Q: The target is a putative TetR family transcriptional regulator from Micrococcales: MQPDSPINAEAPLHDLTETQRAKRELIFRSVIHLVSERGVASVSVKDVAADSGVALGTIYRFFASKEHMFAAALVRWSEPLAGRVSPVVEDMSEHLIATVRRGTRAYQREKNLLAINVQSSASSDPYVSEVITEFRRSIRETFSISLKGVPTDDANKLTDLVMAIWQDLLTHWYAGRRSMTDGLALAESQIRWAVAGMQADQARRSETGGQ

The starting design is a 63-residue minibinder: SRRRRREDRRRLRELWRELRELPNDPENEERFLELFREYMEIEKRLGFLHSASPAALEEEDEE

Where do they meet?

A: Mainly along the target's helical stretch from Glu18 to His33, and around its Asp51 and Arg76. The binder contributes two helices and a following loop. Every structure and binding outcome here is computed, not measured.

Q: What does F36L do?

A: It brings a large predicted loss. Phe36, in the binder's second helix, lies against the target's Ala22, Glu25 and Leu26. With leucine the complex cannot be placed reliably, perhaps because the smaller side chain underfills that patch.

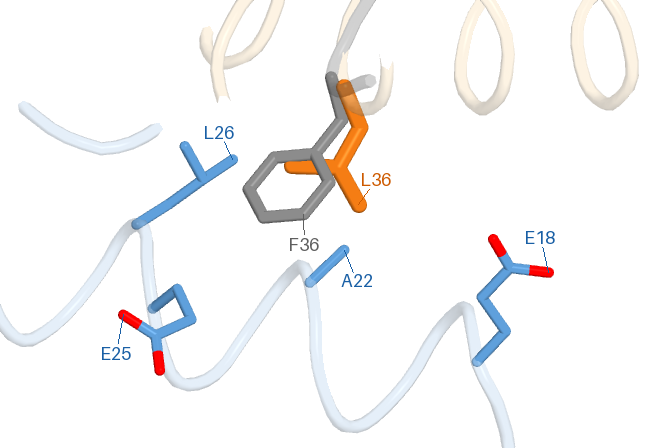
F36L beside target Glu18, Ala22, Glu25 and Leu26, with the old side chain gray, the new orange and target residues blue. In every panel, a dashed line is a polar contact in that particular model; the discussion ignores those that don't recur across predictions.

Q: And H50D?

A: Predicted affinity falls sharply. The binder's loop residue His50 rests on target Arg29 and Ile32, and the variant has no dependable binding position. Despite the nearby arginine, a short, charged aspartate may suit this partly nonpolar spot poorly.

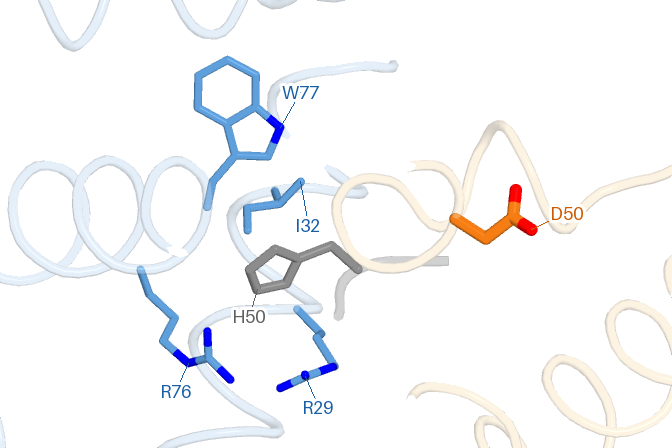
H50D with target Arg29, Ile32, Arg76 and Trp77.

Q: What about Y39I+L49Y?

A: The pair is expected to hurt badly. Binder Tyr39 meets target Arg29, and binder Leu49 meets target Arg76; after the swaps, placement is uncertain. Losing a ring beside one arginine or adding bulk beside the other could be responsible.

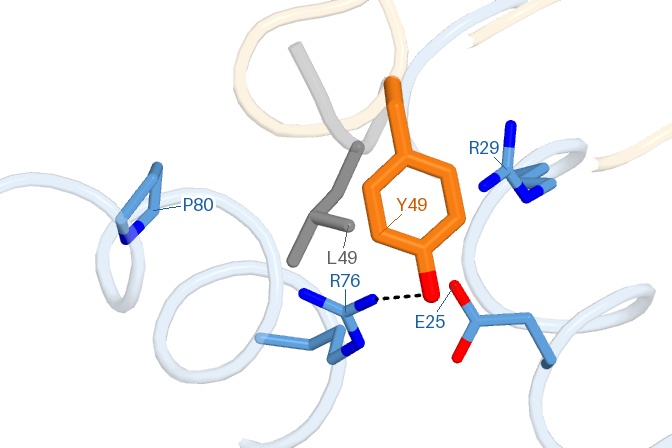
L49Y near target Glu25, Arg29, Arg76 and Pro80.

Q: How does F32Y+H50M fare?

A: It gives a predicted gain and becomes the best design so far. The binder shifts, and its Met50 reaches target Phe28, Arg29, Arg76 and Trp77, while its Ser53 meets target His33. In the second helix, Tyr32 keeps target Lys23 but gives up phenylalanine's contacts with Thr19, Ala22 and Leu26. Flexible, nonpolar methionine plausibly suits its aromatic neighbors, though neither swap is isolated.

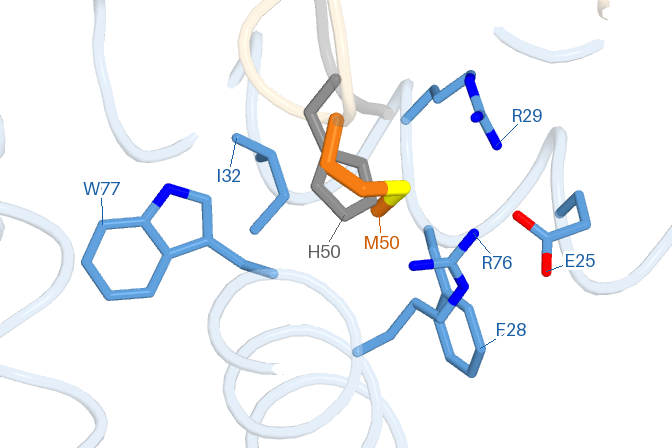
H50M among target Glu25, Phe28, Arg29, Ile32, Arg76 and Trp77.

Q: What happens with W16Y?

A: This is expected to reduce affinity greatly. Trp16, in the binder's first helix, spans target Leu26, Arg29, Asp51 and Ser52 and hydrogen-bonds to the Asp51 backbone. Tyrosine leaves the arrangement unresolved, possibly because its smaller ring cannot cover the same surface.

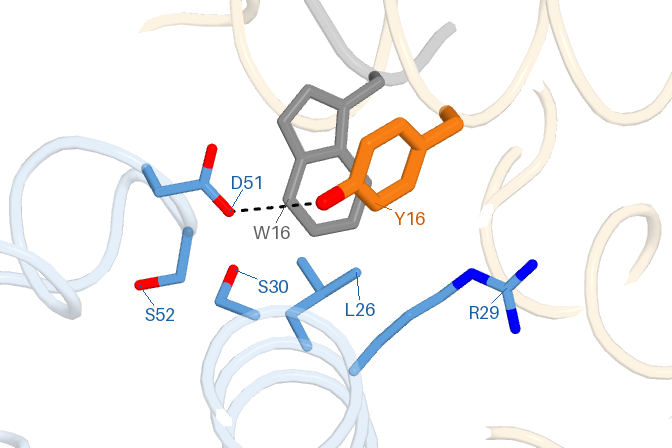
W16Y with target Leu26, Arg29, Ser30, Asp51 and Ser52.

Q: And Y32M+S53R?

A: Predicted affinity is essentially unchanged, so neither swap is kept. Binder Met32 adds target Thr19 and Ala22 to the Lys23 contact, while binder Arg53 touches target His33 without serine's hydrogen bond. Binder Leu19, Arg20 and Asn24 also lose contacts, so the changes may cancel.

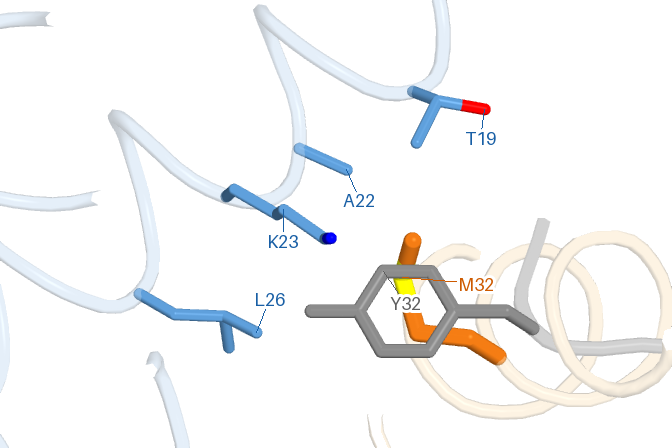
Y32M beside target Thr19, Ala22, Lys23 and Leu26.

Q: What does I42V+A52I do?

A: It is expected to help, and both swaps carry forward. Neither the helix position nor the loop position touches the target consistently, before or after. Binder Arg20 trades contact with target Gly53 for a hydrogen bond to the target's Ala50 backbone, but any link to the swaps is unclear.

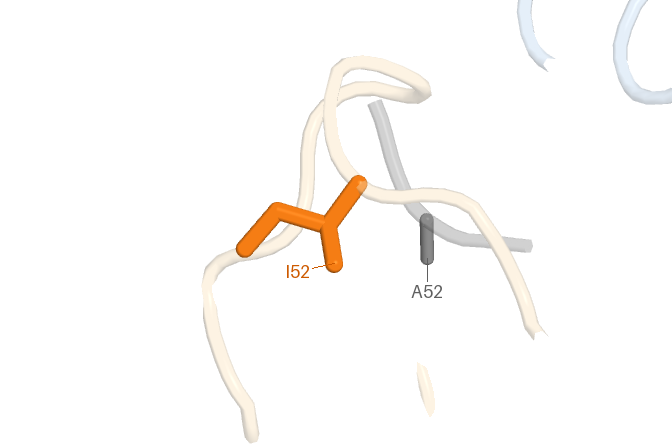
A52I, with no target residue close enough to draw.

Q: How about E29I+L33F?

A: The result is a large predicted loss. In the binder's second helix, Glu29 hydrogen-bonds to target Thr19, and Leu33 nestles against target Glu18 and Thr19. The variant has no trustworthy fit. Isoleucine cannot make that bond and phenylalanine may crowd the site; either could matter.

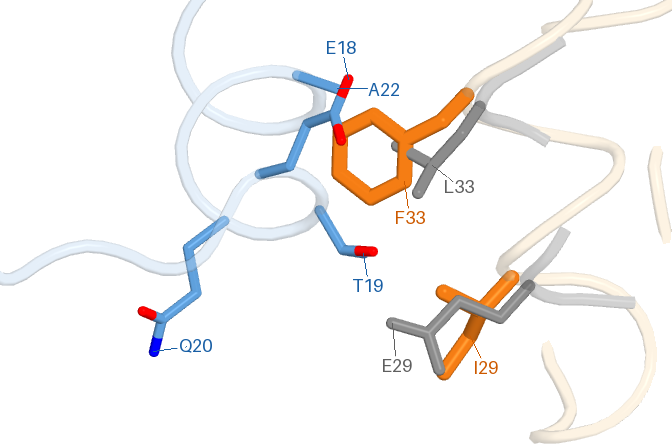
E29I+L33F near target Glu18, Thr19, Gln20 and Ala22.

Q: And E21D?

A: Predicted affinity rises, making this the best design so far. Neither acid at this first-helix position has lasting target contact, so the effect is presumably indirect. Binder Trp16 and Glu43 gain contact with target Ser30 and Arg29, respectively, while binder Arg20 loses its new hydrogen bond and binder Ser53 stops leaning on target His33.

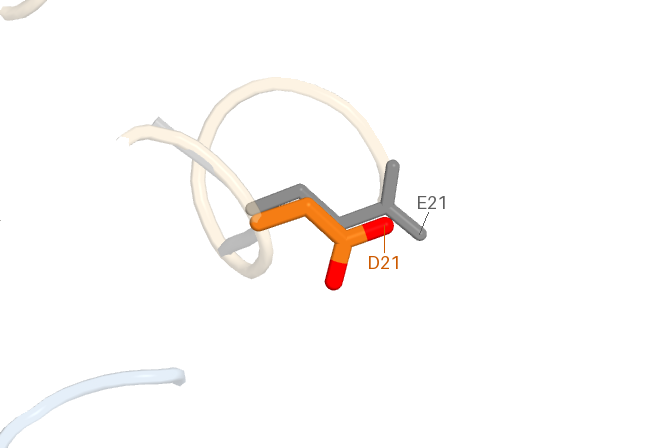
E21D, with no target residue within drawing range.

Q: What follows from E43A?

A: A steep predicted loss. Glu43, in the binder's second helix, lies against target Arg29 and forms a salt bridge with it. Alanine has neither the charge nor the reach, which probably explains why no convincing complex emerges.

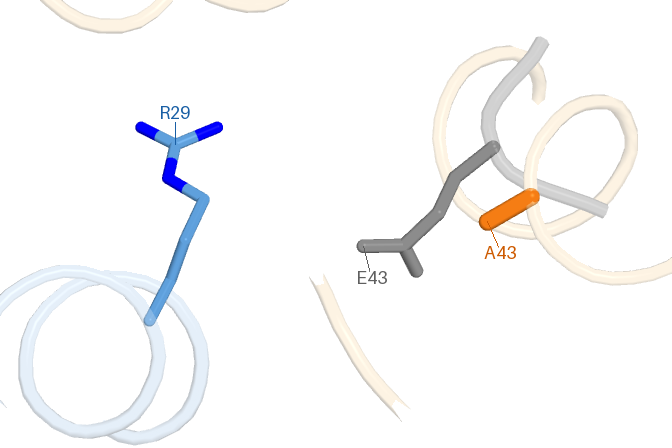
E43A opposite target Arg29.

Q: What about Y32F+I52T?

A: There is no clear predicted change, and the pair is set aside. Binder Phe32 regains target Thr19, Ala22 and Leu26, while binder Leu33 loses target Thr19. Binder position 52 goes from grazing target Glu110 to grazing target His33. The tyrosine hydroxyl appears dispensable, at least in this combination.

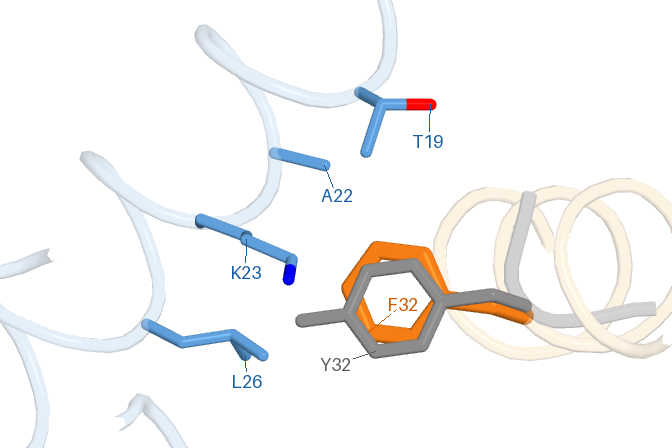
Y32F against target Thr19, Ala22, Lys23 and Leu26.

Q: How does A55D fare?

A: It is expected to enhance affinity and is kept. Alanine at this loop position has no regular target contact, and aspartate sits near target Asp51, a like charge that would ordinarily repel it. The benefit may come from rearrangement: binder Met50 gains target Ile32 and a backbone-to-backbone hydrogen bond with target His33. Binder Trp16 also reaches His33, giving up target Ser30, Ser52 and its bond to Asp51.

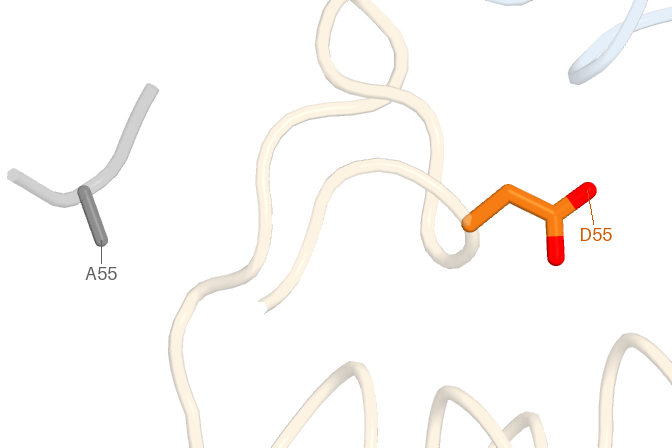
A55D, with no target residue near enough to show.

Q: And Y32G+E43Q?

A: Predicted affinity drops steeply, and the binding position becomes uncertain. Glycine removes the binder ring resting on target Thr19 and Lys23 and may weaken the helix. Neutral glutamine cannot keep the salt bridge to target Arg29. That echoes E43A, although the two swaps' shares are unknown.

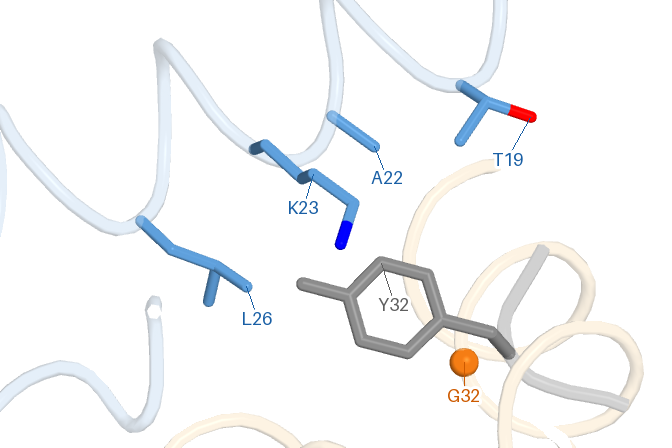
Y32G near target Thr19, Ala22, Lys23 and Leu26.

Q: What does E29K+L33Y do?

A: It is expected to hurt severely, leaving no reliable fit. Lysine reverses the charge of the binder residue bonded to target Thr19, and tyrosine puts a ring where leucine meets target Glu18 and Thr19. As with E29I+L33F, lost hydrogen bonding or crowding could be the cause.

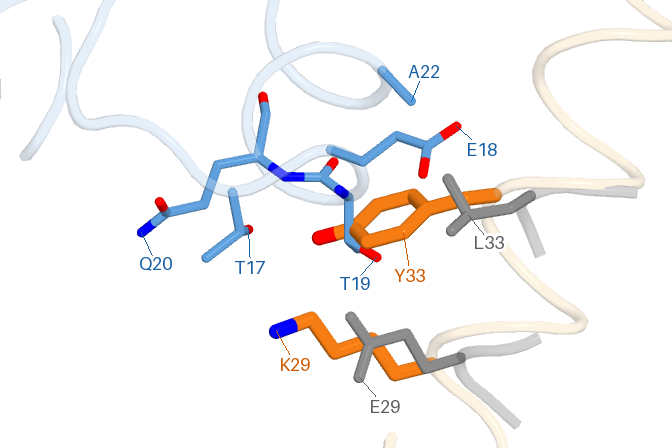
E29K+L33Y beside target Thr17, Glu18, Thr19, Gln20 and Ala22.

Q: And S53Y?

A: It produces a large predicted loss. Binder Ser53 touches target His33, and tyrosine reaches target Ile32 as well. However, binder Met50 loses its backbone bond to His33, binder Ser51 loses its hydrogen bond to target Glu110, and binder Trp16 leaves His33 for its earlier contacts. The rigid ring may displace the loop; bulk alone seems an incomplete explanation, since flexible arginine is tolerated alongside Y32M.

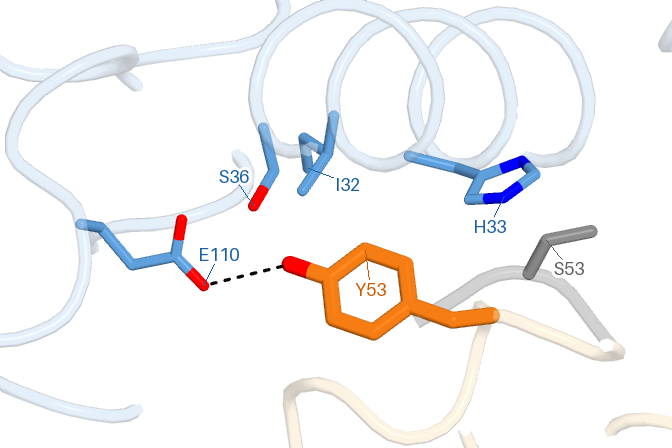
S53Y with target Ile32, His33, Ser36 and Glu110.

Q: Which design is best overall?

A: The one carrying E21D+F32Y+I42V+H50M+A52I+A55D, with a large predicted gain over the start and a confidently modelled interface: SRRRRREDRRRLRELWRELRDLPNDPENEERYLELFREYMEVEKRLGFLMSISPDALEEEDEE

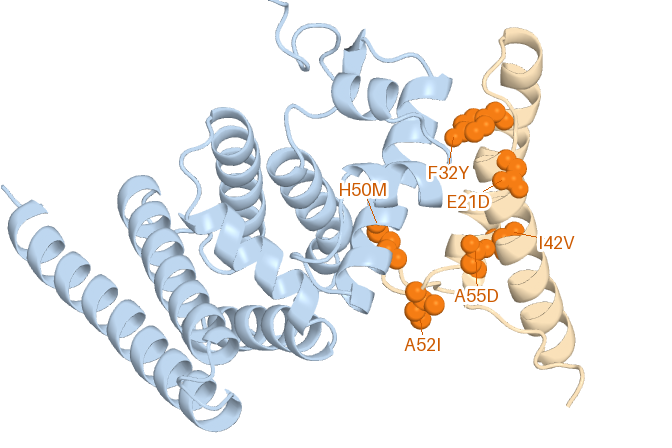
The final complex, with the target pale blue, the binder pale orange and the changed side chains as orange spheres.

Q: What does this target want from a binder?

A: The predictions favor large aromatics on the target's Leu26 patch, binder Trp16 and Phe36, and an acid at binder position 43 facing target Arg29. In the loop, they favor methionine at 50, near target Phe28 and Trp77, though it arrives with another swap. Binder position 32 appears to accept phenylalanine, tyrosine or methionine against target Lys23.

They also favor keeping binder Glu29 and Leu33 by target Thr19 and Glu18, Tyr39 by target Arg29, and Leu49, though these are changed only in pairs. Binder Asp21, Asp55 and the Val42 and Ile52 pair are expected to help for reasons their own contacts do not reveal.

On the binder, the predictions argue against shrinking Trp16 or Phe36, neutralizing Glu43, or placing aspartate at 50 or tyrosine at 53.